# Reading a minibinder's interface with an anti-sigma factor antagonist

The binder covers a surface of the target made of two helices and the loops beside them, where nonpolar side chains lie among serines and positive charges. The target is an anti-sigma factor antagonist from Bacteroidota, or possibly one domain of it, and the binder has 80 residues. Every structure and change in binding described here is computed, not measured.

Target: MNFSFTQNKSAHVTVFFLQGRLMEKHHATALINEIENALANGCNKFILNLEKLEYLNSTGLGVLISLYTKIRNHSGELILSNISEPVKKLILISKLNSVFTIIENTDDAKKYFQTKPIS

Starting binder: SEFEEKLARLEEELREMLDALPDDLSAEEREEGIAAAVEEIIDVKLGRYLESFSPEEALERYIVASLRALRVVEEYRARQ

Backbone model:
């Protein structure tokens, strides 16, 4: 399945629901643009729901890292939710598990943002 | 740059460690060997190199190296 996403915005958090296969940088151009637009509009709390992300390789993981870096550079925070076991193993083998905030599901990730002091 | 030269050496060393894994390992044993090799390269050798960097600079370099190491692992798995 080709890579795509949908989004759900609230007053506090923007959630992107990723799906398909993220294997090339250019597949994510639209997602990157939407995150840049949200940051420009003052939104700084993001969740990537990965439940339907069927496949992710090193290039795709690099895209997620670039989003993390971009959001952090705007004093924002990114959470990954609903990661599958294959994606979890990819993050662990690459030793990037210390970089991402990973929470079991989107609802818990939203609660995390509601209870966390602004840093 | 010095960092790019360090990365190239670590990447080649990782490739050599992976190629040295026995051909007759079970799938589970092979994955354990891969994880151990990446840990030695990233957590031990790169970690030591990064000790003199600020936390922010170290994080940036850690991320780059980790993605490079994953690519080496992907190439290794493809030829298995």
């Amino acid at each position: 399945m080709n890579f795509s996403f949908t989004q759900n915005k609230s007053a506090h958090v923007t959630v992107f629901f990723l799906q398909g296969r993220l294997m090339e940088k250019h597949h994510a151009t639209a997602l990157i643009n939407e995150i840049e637009n949200a940051l420009a509009n003052g939104c700084n709390k993001f969740i990537l729901n990965l439940e339907k992300l069927e496949y992710l390789n090193s290039t795709g993981l690099g895209v997620l890292i670039s989003l993390y870096t971009k959001i952090r550079n705007h004093s924002g925070e990114l959470i990954l939710s609903n990661i599958s076991e294959p994606v979890k193993k990819l993050i662990l083998i690459s030793k990037l598990n210390s970089v991402f905030t990973i929470i079991e599901n989107t609802d818990d990730a939203k609660k995390y943002f509601q209870t966390k002091p602004i840093s | 740059s010095e960092f790019e030269e360090k990365l190239a050496r670590l990447e080649e060393e990782l490739r050599e460690m992976l190629d040295a894994l026995p051909d007759d390992l079970s799938a589970e044993e092979r994955e354990e060997g891969i994880a151990a090799a990446v840990e030695e390269i990233i957590d031990v050798k790169l970690g030591r190199y990064l000790e003199s960097f600020s936390p922010e600079e170290a994080l940036e370099r850690y991320i780059v190296a980790s993605l490079r190491a994953l690519r080496v692992v992907e190439e290794y798995r493809a030829r298995q």

At the start, the binder's helix 2 meets the target's I93 and K95, while helix 3 runs from the target's V99 and I65 to its S58. Residues belong to the binder unless assigned to the target. Each mutant is built on, and compared with, the best design so far.

## 1. I34V, S66K and E74Q

Are these swaps good or bad for binding?

Prediction: Very bad. Originally, I34 touches the target's I93, while S66 and E74 hydrogen-bond to the backbone of its S94 and S58, respectively. The mutant cannot be placed reliably. Lysine may be too long for the serine's site, but no swap is tested alone.

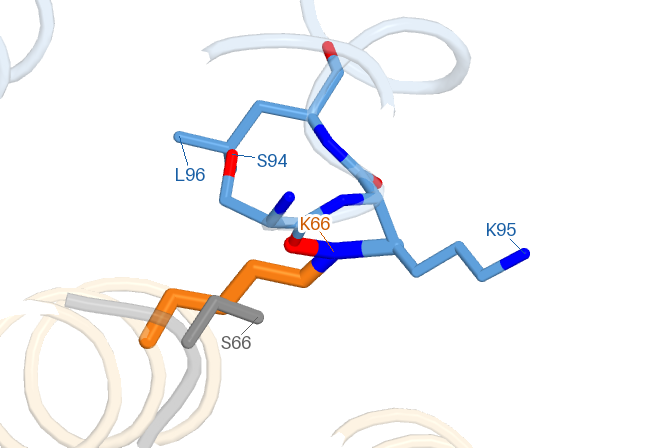
S66K beside the target's S94, K95 and L96, with the old side chain gray, the new one orange and target residues blue. Throughout, dashed lines are the polar contacts of just the one model drawn; the description keeps to bonds found in a majority of the models.

## 2. I34P, E39R and D43N

Would these helix 2 swaps help or hurt the interaction?

Prediction: They would hurt, leaving the binding position uncertain. Asparagine lacks the charge behind D43's salt bridge to the target's K95, and arginine at 39, previously without steady contact, may repel that lysine. Proline could distort the helix where I34 meets the target's I93.

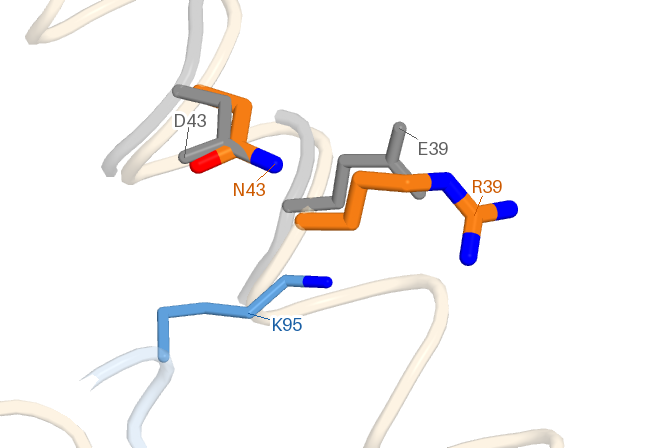
D43N and E39R with the target's K95.

## 3. Y62K and V64A

Would these helix 3 swaps weaken the binder's grip?

Prediction: No, they would greatly improve it. Like the tyrosine, K62 lies against the target's K95 and hydrogen-bonds to its backbone. Neither residue at 64 makes steady contact, while A35 newly reaches the target's I93. These small changes do not explain so large a gain. Both swaps carry forward into the best design so far.

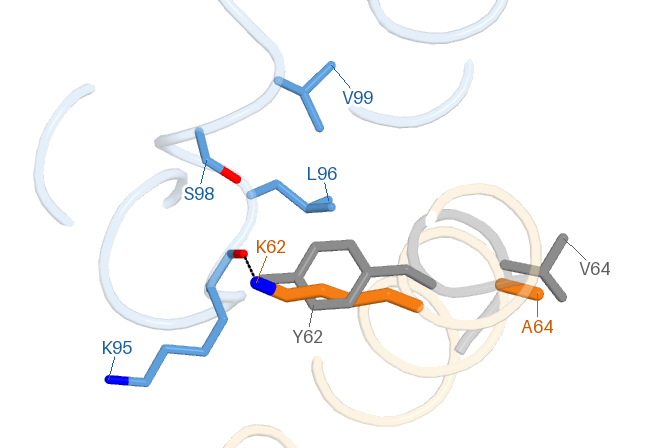
Y62K and V64A with the target's K95, L96, S98 and V99.

## 4. L70K and R71Y

Is this mutant better, worse or tied?

Prediction: Much worse, with no dependable model of the complex. L70 nestles among the target's S58, L90 and S94, whereas R71 only grazes its S58. Putting a charge in the leucine's partly nonpolar site is a plausible cause.

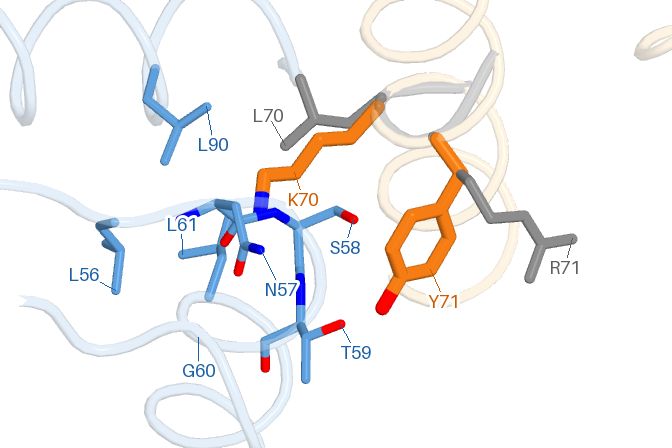
L70K and R71Y, laid onto the earlier design's pose, with target residues including S58, L61 and L90.

## 5. E39D and R71A

What do these swaps do to affinity?

Prediction: They reduce it. E39 now rests against the target's K95, and the shorter aspartate turns that contact into a salt bridge. A71 brushes the target's S58 much as arginine does. The contacts leave the loss unexplained, and an added salt bridge guarantees nothing.

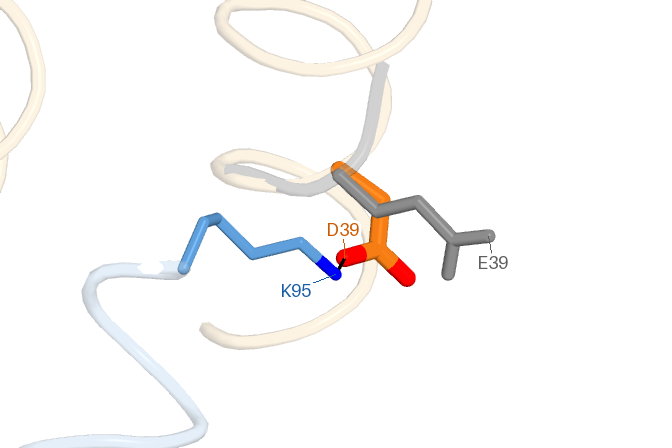
E39D with the target's K95.

## 6. L59V and E74S

Where does this mutant stand against the best design so far?

Prediction: Far behind, with no trustworthy placement. L59 only skims the target's R72 and V99, but E74 hydrogen-bonds to its S58, backbone included. Serine is probably too short to do the same, and valine suits a helix less well than leucine.

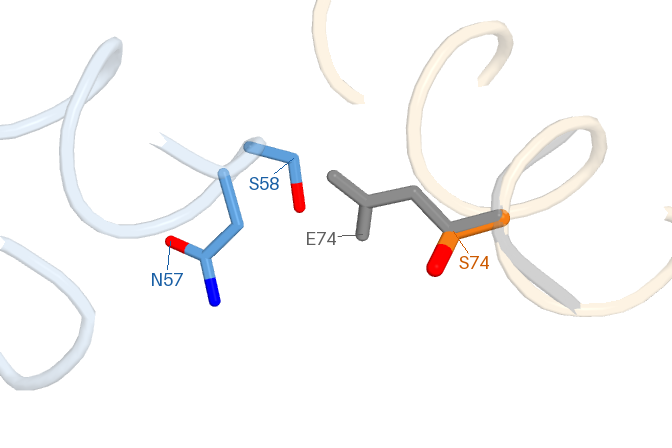
E74S, laid onto the earlier design's pose, with the target's N57 and S58.

## 7. D43E and L70F

Is this pair good or bad for binding?

Prediction: Bad. F70 keeps the leucine's partners and adds the target's N57, L61 and I93. The longer E43 still touches the target's K95, but the salt bridge passes to E39. K62 gains a hydrogen bond to the target's S98, while L67 leaves its L96. The ring may be too bulky, or the shifted bridge less favorable.

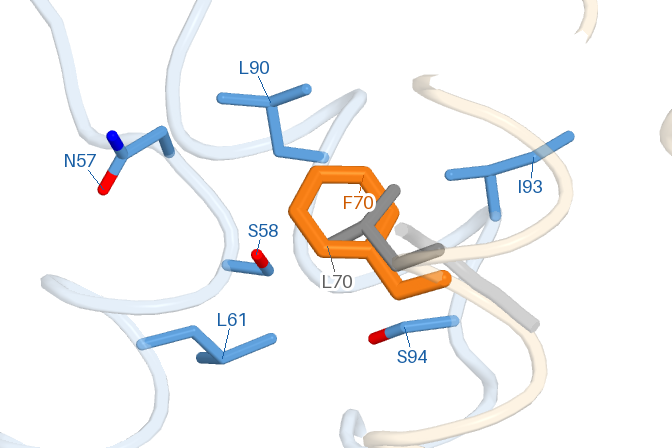
L70F among the target's N57, S58, L61, L90, I93 and S94.

## 8. E39K, I42D and D43N

Would these swaps help or hurt?

Prediction: They would hurt badly. All three original residues touch the target's K95. D42 stays against it, but K39 hardly reaches it and N43 loses the salt bridge and all steady contact. A35 and L67 also part from the target's I93 and L96, respectively. An acid at 42 seems unable to replace those at 39 and 43.

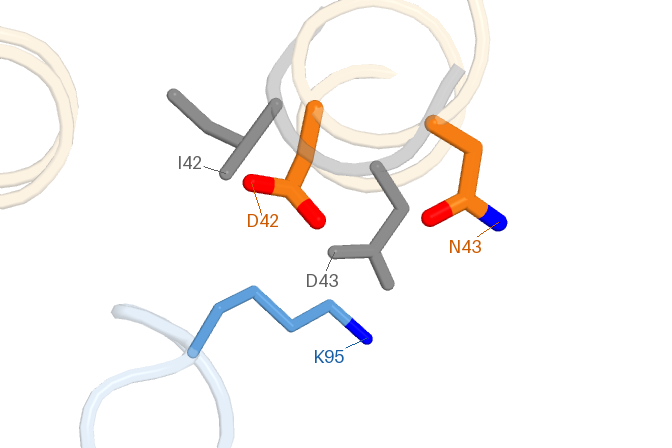
I42D and D43N with the target's K95.

## 9. K62E, L70Q and R71L

Would this mutant loosen the binder's grip?

Prediction: Yes, sharply, and its position becomes uncertain. Glutamate cannot donate a side-chain hydrogen bond as K62 may to the backbone of the target's K95. Glutamine brings a polar group to the leucine's site by the target's L90. Either may matter more than losing R71's faint contact with the target's S58.

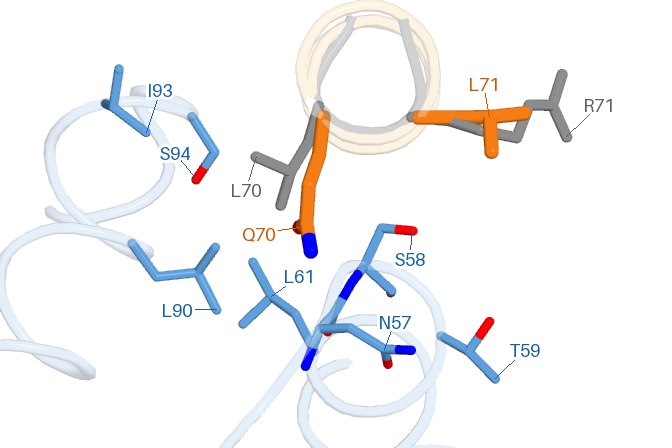
L70Q and R71L, laid onto the earlier design's pose, with target residues including S58, L90 and S94.

## 10. E56R, E60D and I63A

Does this mutant rate as better, worse or tied?

Prediction: Better. Neither original glutamate holds a steady contact. Now D60 forms a salt bridge with the target's R72, while R56 lies against that arginine, despite their like charges, and hydrogen-bonds to the target's N73.

A63 keeps contact with the target's I65 but gives up its L96 and V99. The smaller side chain may let helix 3 settle differently: L59 engages the target's V99, K62 hydrogen-bonds to its S98, and L67 trades its L96 for its I65. No swap can take sole credit, and all three join the best design so far.

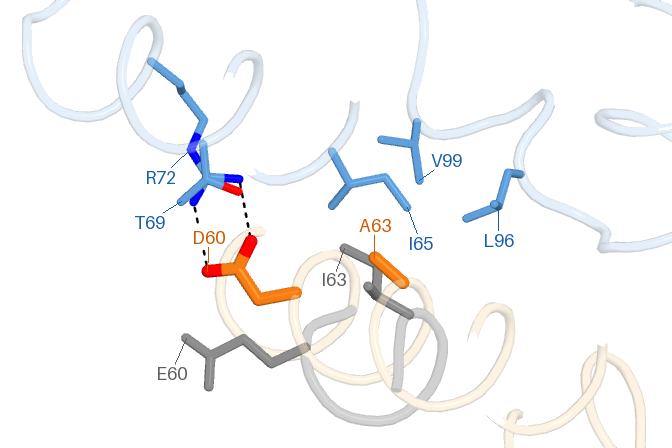
I63A and E60D with the target's I65, T69, R72, L96 and V99.

## 11. K6Q and E16R

How do these swaps affect affinity?

Prediction: They leave it about the same. Both sit on helix 1, without steady target contact before or after. K62's hydrogen bond to the backbone of the target's K95 disappears at no evident cost. Neither swap is kept.

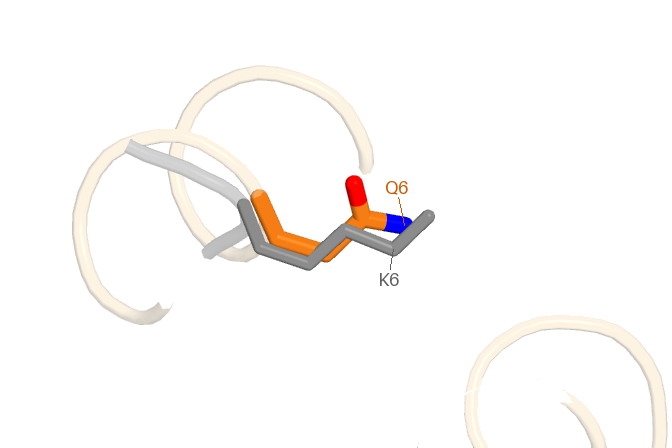
K6Q, with no target residue close enough to be drawn.

## 12. I42D and R56W

Is this mutant ahead of, behind or level with the best design so far?

Prediction: Far behind, without a reliable bound structure. Aspartate removes I42's nonpolar surface from beside the target's K95. Tryptophan puts a rigid ring where flexible R56 reaches the target's R72 and N73. Either could contribute.

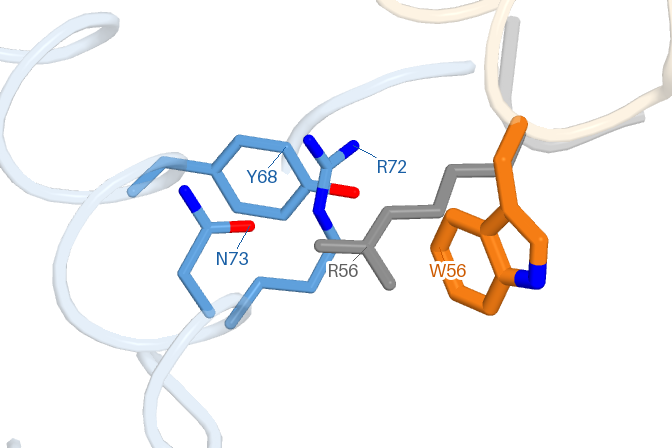
R56W with the target's Y68, R72 and N73.

## 13. R56D and L67M

Are these two swaps good or bad for binding?

Prediction: Bad. D56 still touches the target's R72 and removes the like-charge pairing, but loses the hydrogen bond to its N73. M67 adds the target's S58 to the leucine's partners, L61, G62 and I65. S66 gains packing against the target's S94, while A35 loses its I93 and E74 sits less snugly against its S58. Those losses may outweigh the gains.

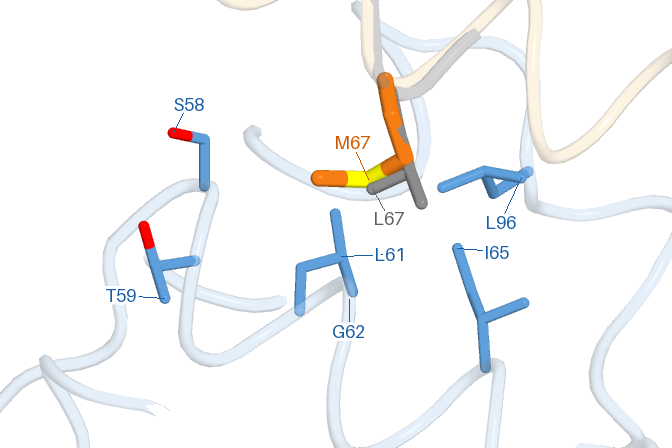
L67M with target residues including S58, L61, G62 and I65.

## 14. V38G and E74D

Would this pair help or hurt the interaction?

Prediction: It would hurt greatly, and no convincing complex emerges. V38 only brushes the target's I93 and K95, but glycine could destabilize helix 2. Aspartate keeps E74's charge yet may fall short of the target's S58.

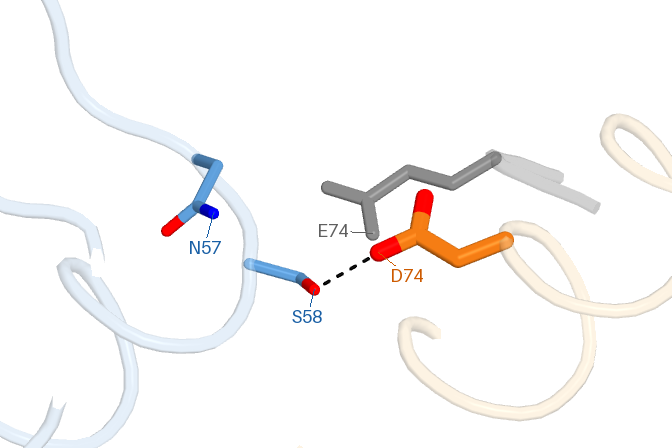
E74D with the target's N57 and S58.

## 15. A35K and E74W

Would these swaps weaken the binder's hold?

Prediction: Yes, severely, leaving its placement in doubt. Lysine puts a long, charged chain where little A35 meets the target's I93. Tryptophan lacks the carboxylate that E74 offers the target's S58. Both look like poor fits.

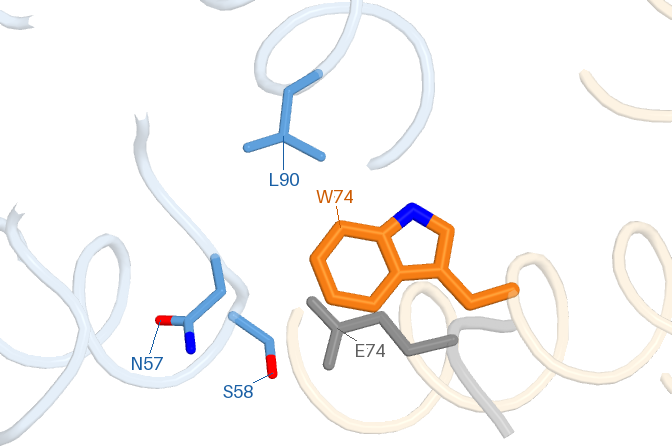
E74W with the target's N57, S58 and L90.

## 16. L59F and K62L

Which label fits this mutant: better, worse or tie?

Prediction: Worse, by a wide margin. L59 fits against the target's Y68 and V99, whereas F59 merely grazes its S98 and V99. L62 loses the lysine's hydrogen bonds to the target's S98 and K95 backbone, keeping only faint contact. Nonpolar character alone seems insufficient here.

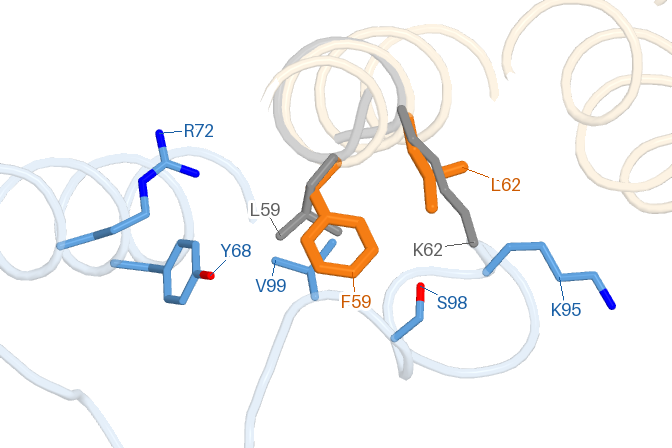
L59F and K62L with the target's Y68, R72, K95, S98 and V99.

## 17. E39S, L59D and E74Y

What happens to affinity with these swaps?

Prediction: It falls steeply, and the mutant has no well-defined position. S39 removes an acid from beside the target's K95, D59 brings charge to the leucine's site by its Y68 and V99, and Y74 replaces the carboxylate at its S58. Any of these could be costly.

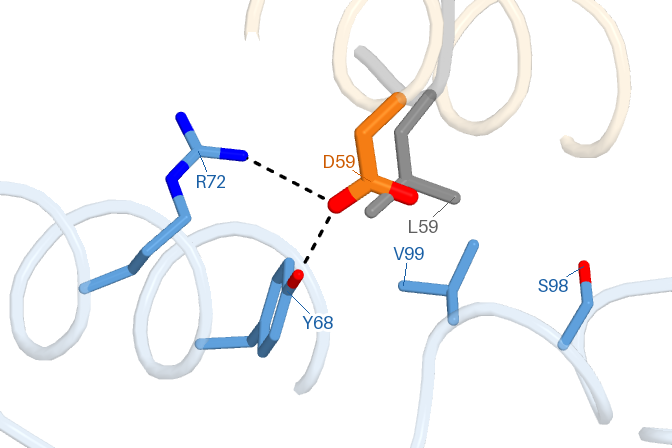
L59D with the target's Y68, R72, S98 and V99.

## 18. A35Q, V38A and D60K

How does this mutant compare with the best design so far?

Prediction: It falls far behind, with no credible placement. Lysine cannot keep D60's salt bridge and probably repels the target's R72. Glutamine may crowd the target's I93 at position 35, while alanine trims V38's already light contact with its I93 and K95.

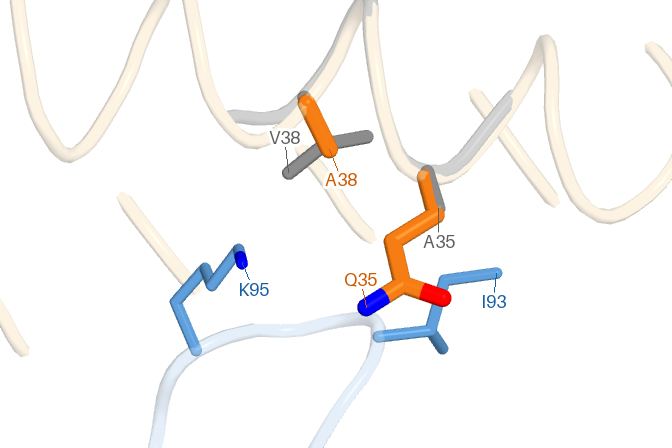
A35Q and V38A with the target's I93 and K95.

## What this target wants from a binder

The overall best is mutant 10, which carries E56R, E60D, Y62K, I63A and V64A. It is predicted to bind far better than the start, through a confidently modelled interface.

Final binder: SEFEEKLARLEEELREMLDALPDDLSAEEREEGIAAAVEEIIDVKLGRYLESFSPREALDRKAAASLRALRVVEEYRARQ

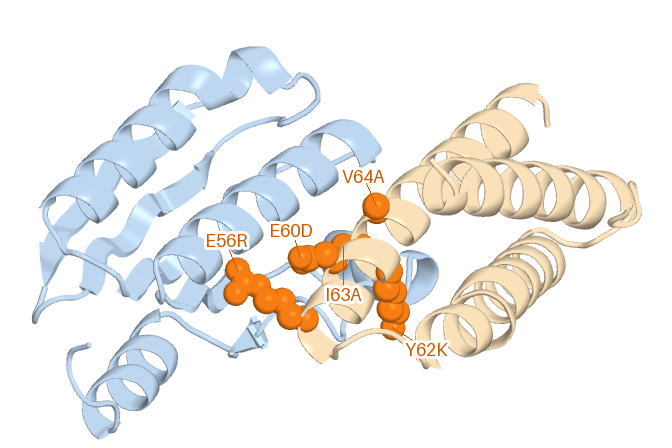
The final complex, with the target pale blue, the binder pale orange and side chains that differ from the start as orange spheres.

Since swaps always come in groups, preferences at single positions are inferences. On helix 3, the predictions favor leucines at 59, 67 and 70 and a small alanine at 63, covering the target's Y68, V99, I65, L61 and L90. Polar partners accompany them: E74 for the target's S58, S66 for its S94 backbone, K62 for its K95 backbone and S98, D60 for its R72, and R56 for its N73.

On helix 2, they favor nonpolar I34 and small A35 against the target's I93, with I42 and the acids E39 and D43 around its K95.

They argue against charged or aromatic replacements at 59 and 70, positive charge at 39 or 60, and proline or glycine in helix 2. Every mutant that replaces E74 is predicted to be far worse, even with aspartate or glutamine, which suggests keeping both its reach and its charge.